# Nanobody design against an Arabis alpina leucine-rich repeat protein

The target is the leucine-rich repeat-containing N-terminal plant-type domain-containing protein from Arabis alpina.

Target sequence: MDGPFPIKELKDLTNLELLDLSSNRFSGSIPGRELSNLVKLKALDLSGNDFSGSVELKVFVGICELKNMQELDLSRNKLVATI

Starting nanobody (numbered sequentially along the chain): QVQLQESGGGLVQAGGSLRLSCAASGSIFIILPTDWDRQAPGKQRELVATITSDGSTKYADSVKGRFTISRDNAKNTVYLQMNSLKPEDTAVYYCNALILGRRGRVRDYWGQGTQVTVSS

A model of the two together, with the target as the first chain:
Amino acid sequence: MDGPFPIKELKDLTNLELLDLSSNRFSGSIPGRELSNLVKLKALDLSGNDFSGSVELKVFVGICELKNMQELDLSRNKLVATI
Amino acid sequence: QVQLQESGGGLVQAGGSLRLSCAASGSIFIILPTDWDRQAPGKQRELVATITSDGSTKYADSVKGRFTISRDNAKNTVYLQMNSLKPEDTAVYYCNALILGRRGRVRDYWGQGTQVTVSS
Repeated sequence: MDGPFPIKELKDLTNLELLDLSSNRFSGSIPGRELSNLVKLKALDLSGNDFSGSVELKVFVGICELKNMQELDLSRNKLVATI
Repeated sequence: QVQLQESGGGLVQAGGSLRLSCAASGSIFIILPTDWDRQAPGKQRELVATITSDGSTKYADSVKGRFTISRDNAKNTVYLQMNSLKPEDTAVYYCNALILGRRGRVRDYWGQGTQVTVSS
């Protein structure tokens, strides 16, 4: 699959525990603030895509609010640590 | 436990029509966005059509006006209606979908592919 993170499809799935979008062609920013609404999320695998932007502020702020998170994989993307 | 299966492929003369089906089975709550991709021999796999869960559609330029993607949520099935087929449409057609399973899991799945052959 390609295009932006499919936030319209996913934003209202508040009981979601696992999201695996790995090994696709998704691009653009990871929507960290919208992901913070998925409060039951335990595993997030976004690895092997074309996601871009900074991981420090926008992504980590949203993801740090996910208190049930046990597994996170953002590897093999176009992310940068310092923008 | 979740599976996608394509069907409806075959041999057809140029100008003809086929309807492909992509049926999801197993522990499924709902199909989310679905793509139809195709791969011709010696070529890279390419996106043909996309449908979102709300019914919004997008098409590759090479198929616009000839192909129509649709969905039937009651049957957990996505269709690709292919009209005015050309020899260059010959490929293996794959469906790829995000599926929400019953245990609060979203993953993407691929079908096995169905062959479409368009003779001149």

All structures and outcomes here are computed rather than measured, so every statement about binding is a prediction.

## Candidate 1

Problem: How does V106Y, in CDR3, compare with the starting design, the first baseline?

Solution: The calculation strongly disfavors it. Val106 nestles among the target's Leu10, Leu16 and Leu19, while its backbone hydrogen-bonds to the backbones of Leu18 and Asp20. With tyrosine, the binder cannot be placed reliably. The ring is probably too large for this hydrophobic site.

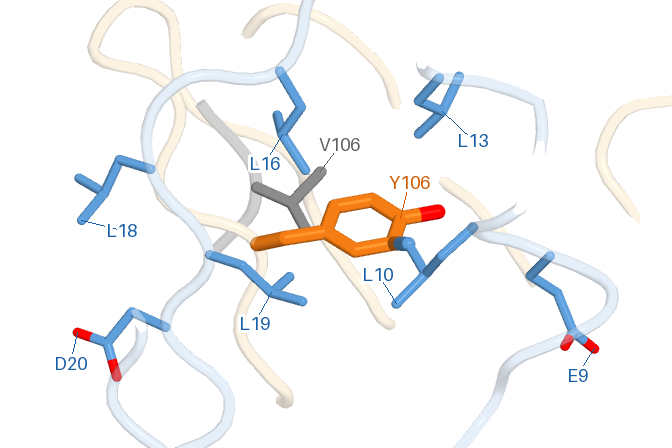
V106Y near the target's Leu10, Leu16 and Leu19, with the old side chain gray, the new one orange and target residues blue. In every panel, a dashed line is a polar contact in that particular model; a bond that most other predictions lack is treated as absent in the text.

## Candidate 2

Problem: What follows from D35G in CDR1?

Solution: This replacement is disfavored. Asp35 only grazes the target's Met1 and Asp2, and glycine makes no lasting contact. Side-chain contact with Met1 also shifts from the binder's Leu98 to its Asn96. Glycine's flexibility may unsettle the surface that holds Met1.

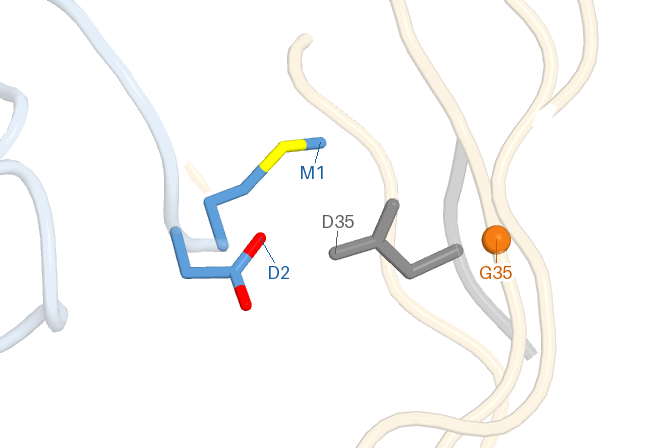
D35G beside the target's Met1 and Asp2.

## Candidate 3

Problem: Does R107K, an exchange of positive residues in CDR3, matter?

Solution: It is favored by the calculation and becomes the baseline. Arg107 rests against the target's Leu18, whereas Lys107 lies against Asp20 and forms a salt bridge with it. Since the charge is unchanged, the gain probably comes from placing it better.

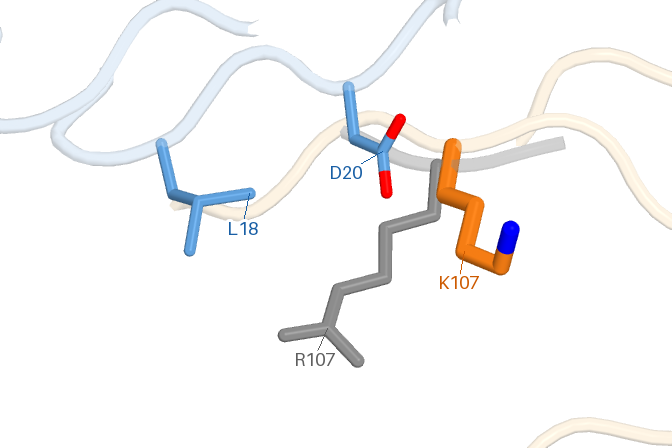
R107K with the target's Leu18 and Asp20.

## Candidate 4

Problem: How does S53H/A97I, spanning CDR2 and CDR3, fare?

Solution: The pair is strongly disfavored. Ser53 hydrogen-bonds to the target's Glu9 through both backbone and side chain, but histidine retains only the backbone bond. Position 97 skims the target's Met1 before and after, while the binder's Pro33 loses its contact with Met1. Losing the serine hydroxyl is a plausible cost, though neither replacement is tested alone.

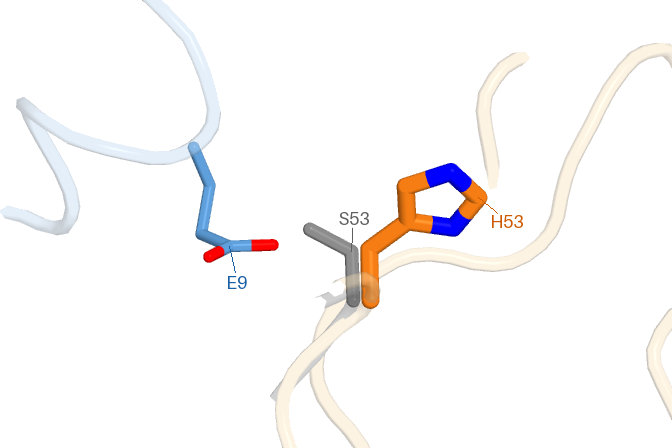
S53H next to the target's Glu9.

## Candidate 5

Problem: What is the effect of P33G/T52V, in CDR1 and CDR2?

Solution: The calculation weighs heavily against it. Pro33 sits against the target's Met1 and Glu9, and Thr52 lightly brushes Glu9. The candidate has no dependable binding geometry. Glycine may loosen a loop that proline stiffens, and valine removes a hydroxyl near an acid, so either could contribute.

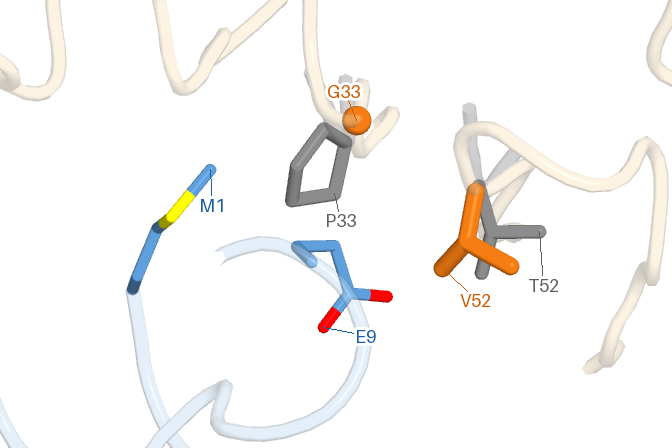
P33G/T52V near the target's Met1 and Glu9.

## Candidate 6

Problem: What happens when L32A shortens a CDR1 side chain?

Solution: The change is strongly disfavored. Leu32 makes only glancing contact with the target's Glu9, Leu10 and Leu13, yet alanine leaves the model without a credible placement. Such light contacts do not explain the size of the loss; leucine may help support the binder's own loops.

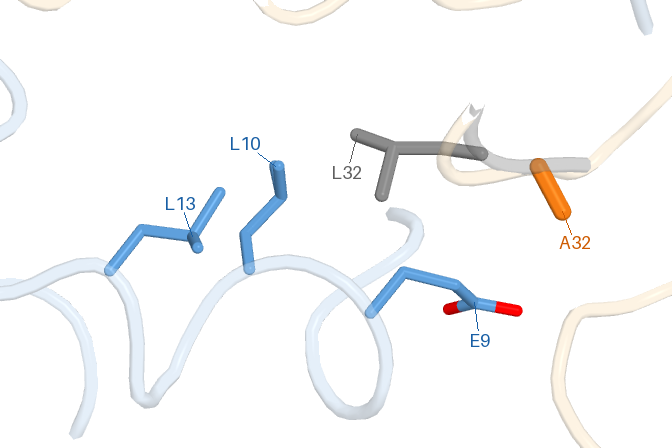
L32A facing the target's Glu9, Leu10 and Leu13.

## Candidate 7

Problem: How is D108Y, in CDR3, judged?

Solution: It is heavily disfavored by the calculation. Asp108 hydrogen-bonds to the target's Asn24, and with tyrosine the complex no longer models convincingly. A large aromatic ring probably fits poorly where a short polar group meets this target loop.

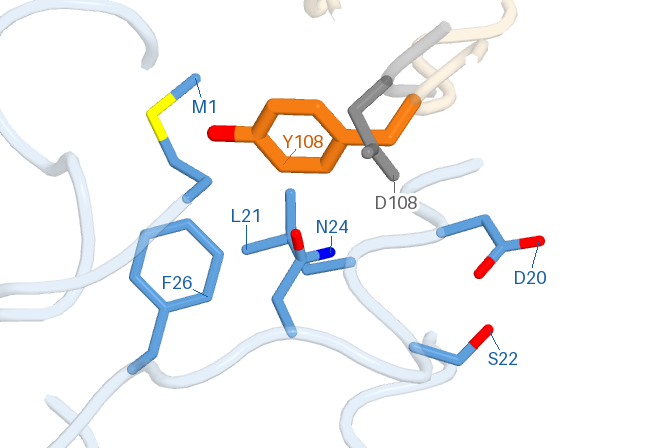
D108Y among the target's Met1, Asp20, Ser22 and Asn24.

## Candidate 8

Problem: Where does G101D/K107R, both in CDR3, stand against the baseline?

Solution: It is strongly disfavored. Gly101 has no regular target contact, Lys107 supplies the salt bridge to the target's Asp20, and no trustworthy arrangement emerges once both change. Restoring arginine undoes an earlier gain, but the starting design has a defined interface with Arg107. That points to Asp101 as a further problem, perhaps because the loop needs glycine's flexibility.

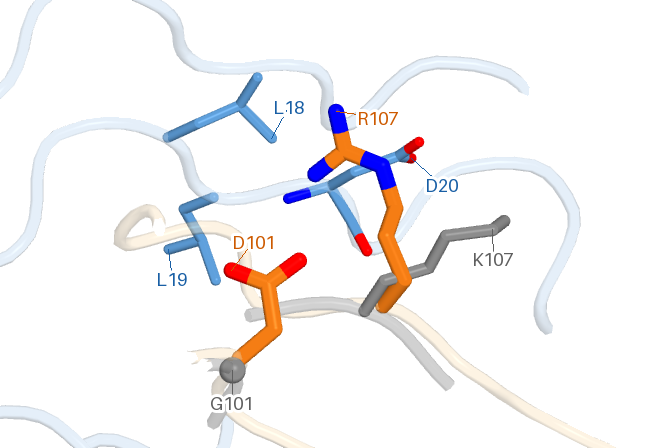
G101D/K107R laid onto the earlier design's pose, near the target's Leu18, Leu19 and Asp20.

## Candidate 9

Problem: What does L98I/G104F do in CDR3?

Solution: The calculation disfavors it by a wide margin. Leu98 lies against the target's Met1 and Leu21, while Gly104 pairs its backbone with those of Glu17 and Leu18. The candidate's position on the target is uncertain. Isoleucine's earlier branch or phenylalanine's bulk could disturb the fit, and their effects cannot be separated.

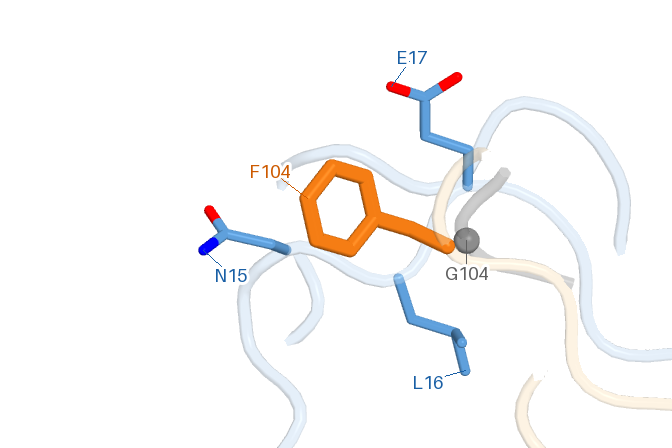
G104F beside the target's Asn15, Leu16 and Glu17.

## Candidate 10

Problem: How does S53V/L100F, in CDR2 and CDR3, compare?

Solution: This combination is strongly disfavored. Phe100 extends leucine's contact with the target's Leu13 to Asn15 and Leu16 as well. Val53 presses against the target's Glu9 and keeps the backbone hydrogen bond, but cannot make serine's side-chain bond. The binder's Pro33 also loses contact with Met1. The pattern resembles candidate 4, suggesting that the hydroxyl at 53 matters, without proving it.

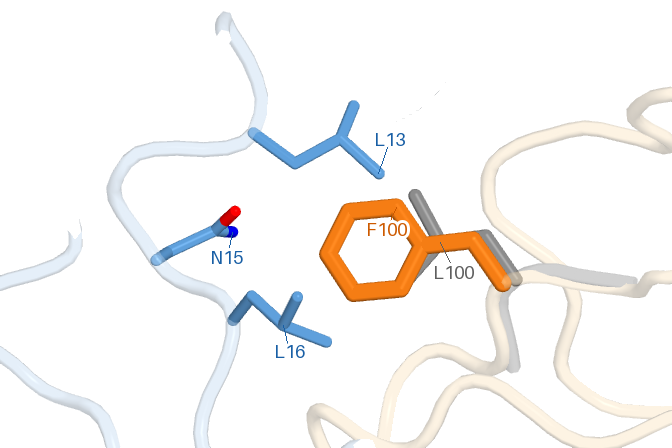
L100F with the target's Leu13, Asn15 and Leu16.

## Candidate 11

Problem: What comes of D35S/D108T, which removes acids from CDR1 and CDR3?

Solution: The calculation is essentially neutral, so the baseline stays. Ser35 grazes the target's Met1 as aspartate does. Thr108 keeps the hydrogen bond to the target's Asn24, rests against it and adds backbone pairing with Asp20. The binder's framework Arg45 gains a backbone hydrogen bond to Arg25, while its Asn96 and Leu98 gain contact with Met1 and Pro6, respectively. These additions bring no net predicted benefit, and the contacts do not show why.

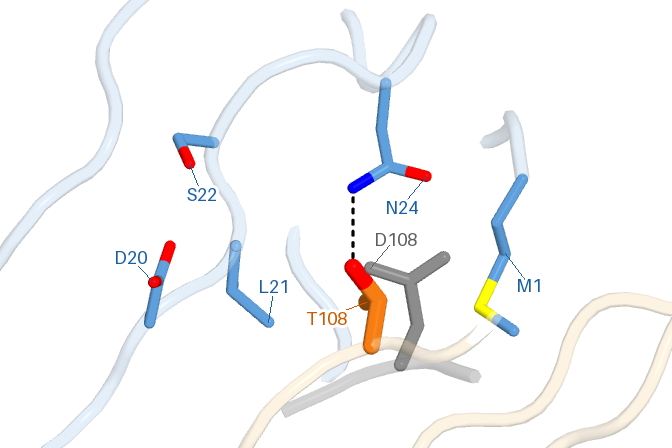
D108T near the target's Asp20, Ser22 and Asn24.

## Candidate 12

Problem: How does R105M/D108S, both in CDR3, fare?

Solution: The pair is favored and is carried forward as the baseline. Met105 lies against the target's Leu18 as arginine does, and Ser108 preserves the hydrogen bond to Asn24. The binder's Asn96 adds contact with Met1, and its Leu98 with Pro6. Methionine may suit a leucine neighbor better, and serine may avoid repulsion from the target's Asp20, but the credit belongs to the pair.

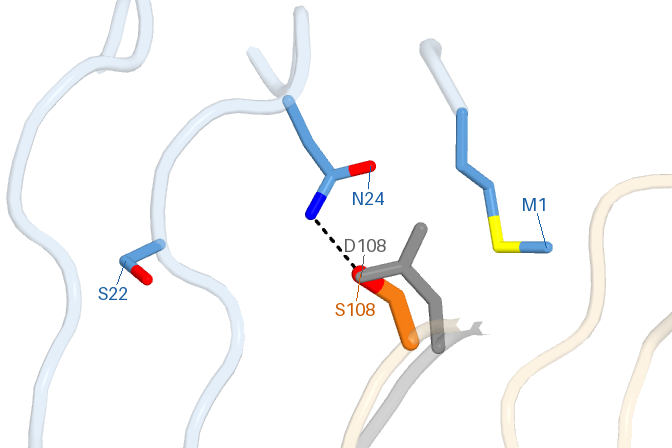
D108S with the target's Met1, Ser22 and Asn24.

## Candidate 13

Problem: What results from L100Y/G104E in CDR3?

Solution: The calculation favors it, and it becomes the baseline. In the preceding design, Leu100 only brushes the target's Leu13 and Leu16; Tyr100 settles against both. Glu104 retains the backbone pairing with the target's Glu17 and Leu18 and adds contact along Asn15, Leu16 and Glu17. Fuller coverage of this loop probably explains the gain, although neither replacement is isolated.

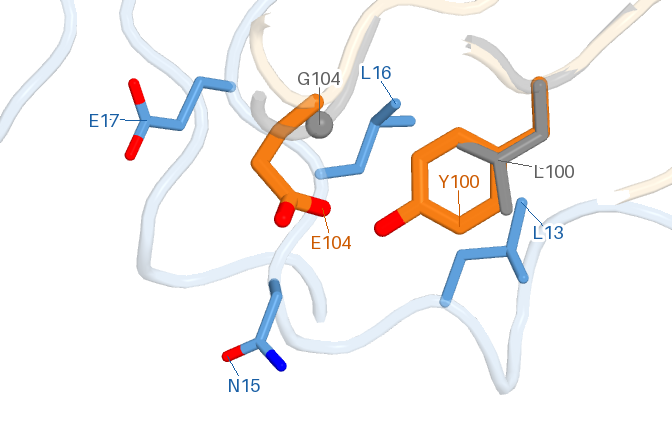
L100Y/G104E along the target's Leu13, Asn15, Leu16 and Glu17.

## Candidate 14

Problem: How is Y100M/R103Y, also in CDR3, assessed?

Solution: It is disfavored by the calculation. Met100 reaches the target's Leu13 but not Leu16, and Tyr103 gives up arginine's faint contact with Glu17 and Leu18. The binder's Glu104 also loses Leu16, and its Asn96 no longer rests against Met1. The binder does gain a salt bridge from Asp37 to the target's Arg25 and backbone pairing from Ser108 to Asp20, but these apparently fail to compensate.

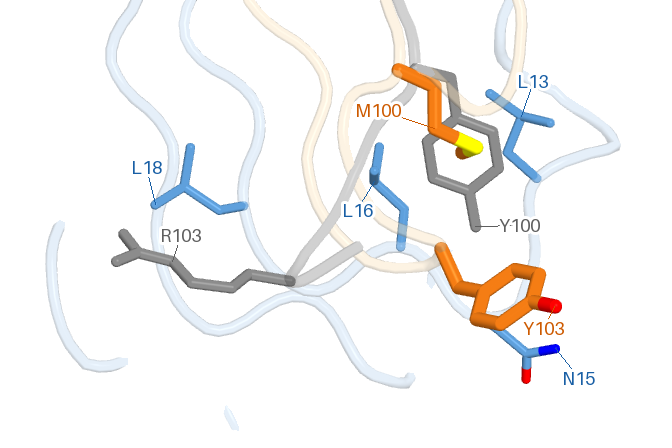
Y100M/R103Y near the target's Leu13, Leu16 and Leu18.

## Candidate 15

Problem: What is the effect of L32R/S108G, in CDR1 and CDR3?

Solution: The result is strongly disfavored. Arg32 still skims the target's Glu9 but loses leucine's light contact with Leu10 and Leu13. Gly108 forfeits the hydrogen bond to the target's Asn24 and merely grazes Asp20, while the binder's Asn96 loses close contact with Met1. Either replacement could be responsible, though candidate 6 already shows that position 32 is sensitive.

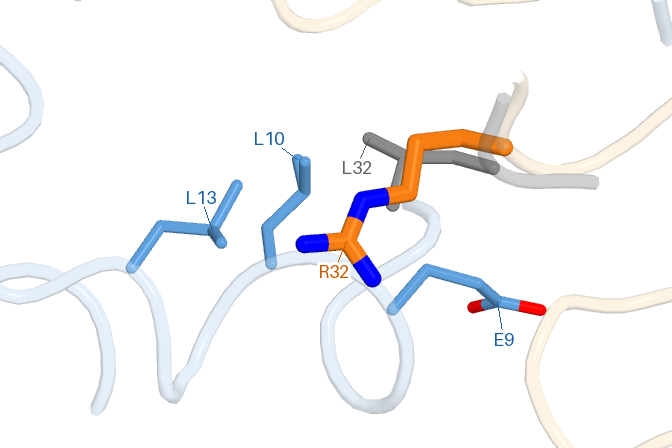
L32R by the target's Glu9, Leu10 and Leu13.

## Candidate 16

Problem: How does Y100L/E104V, in CDR3, compare with the baseline?

Solution: The calculation disfavors the pair. Leu100 touches the target's Leu13 but misses Leu16. Val104 keeps the backbone pairing and the contact with the target's Glu17, yet loses Asn15 and Leu16. As in candidate 14, a poorer prediction accompanies the uncovering of Leu16, which suggests that reach matters here.

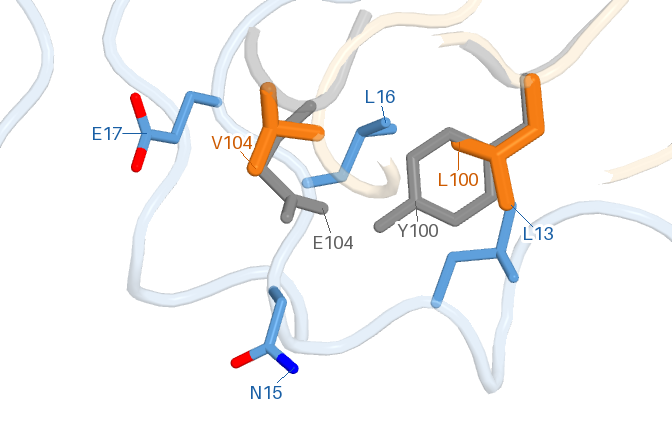
Y100L/E104V with the target's Leu13, Asn15, Leu16 and Glu17.

## Candidate 17

Problem: What does I30S do in CDR1?

Solution: It is neither favored nor disfavored, and the baseline is kept. Neither isoleucine nor serine makes sustained contact with the target, which probably explains the tolerance. The binder's Asn96 loses close contact with the target's Met1 at no evident cost, so that contact alone seems a poor guide to outcomes.

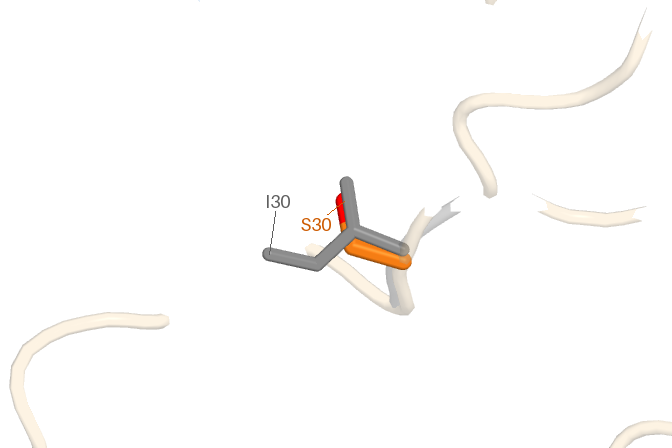
I30S, with no target residue close enough to be drawn.

## Candidate 18

Problem: What follows from N96P/L98F in CDR3?

Solution: The calculation comes out strongly against it. Asn96 rests on the target's Met1 and hydrogen-bonds to its backbone, while Leu98 fits among Met1, Pro6 and Leu21. With both replaced, the model finds no reliable way to seat the binder. Proline lacks asparagine's side-chain amide and constrains the backbone, and phenylalanine may crowd the site; either could do the damage.

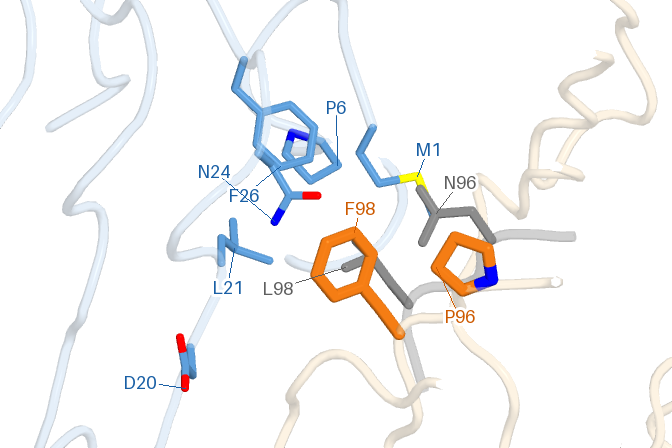
N96P/L98F among the target's Met1, Pro6 and Leu21.

## The resulting design

Candidate 13 is the overall best, carrying L100Y/G104E/R105M/K107 changes together with Ser108; written against the start, it is L100Y/G104E/R105M/R107K/D108S. The calculation strongly favors it over the starting design, and its interface is predicted with confidence.

Final sequence: QVQLQESGGGLVQAGGSLRLSCAASGSIFIILPTDWDRQAPGKQRELVATITSDGSTKYADSVKGRFTISRDNAKNTVYLQMNSLKPEDTAVYYCNALIYGRREMVKSYWGQGTQVTVSS

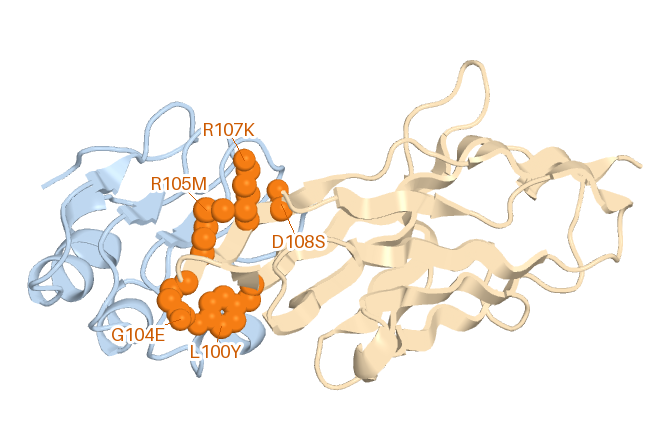
The whole final complex, with the target pale blue, the binder pale orange and the side chains that differ from the start as orange spheres.

## What this target wants from a binder

The predictions favor a CDR3 that pairs its backbone, at positions 104 and 106, with the target's stretch from Glu17 to Asp20. A compact valine at 106 suits the target's Leu10, Leu16 and Leu19, and lysine at 107 meets Asp20 better than arginine. Tyr100 and Glu104 are favored together, covering the target's Leu13 to Glu17 loop. So are Met105, against Leu18, and Ser108, a small polar partner for Asn24.

Elsewhere, the predictions favor keeping the binder's Asn96 and Leu98 around the target's Met1, its Pro33 and Ser53 at Glu9, and Leu32 despite its light contacts. Most of this evidence comes from paired replacements, with Leu32 tested alone. Position 30 tolerates serine.

The clearest things to avoid are tyrosine at 106 or 108, alanine at 32 and glycine at 35, with aspartate at 101 also suspect. Like charges remain close in the final model, between the binder's Asp35 and the target's Asp2 and between the binder's Arg45 and the target's Arg25, but no candidate shows that relieving them helps.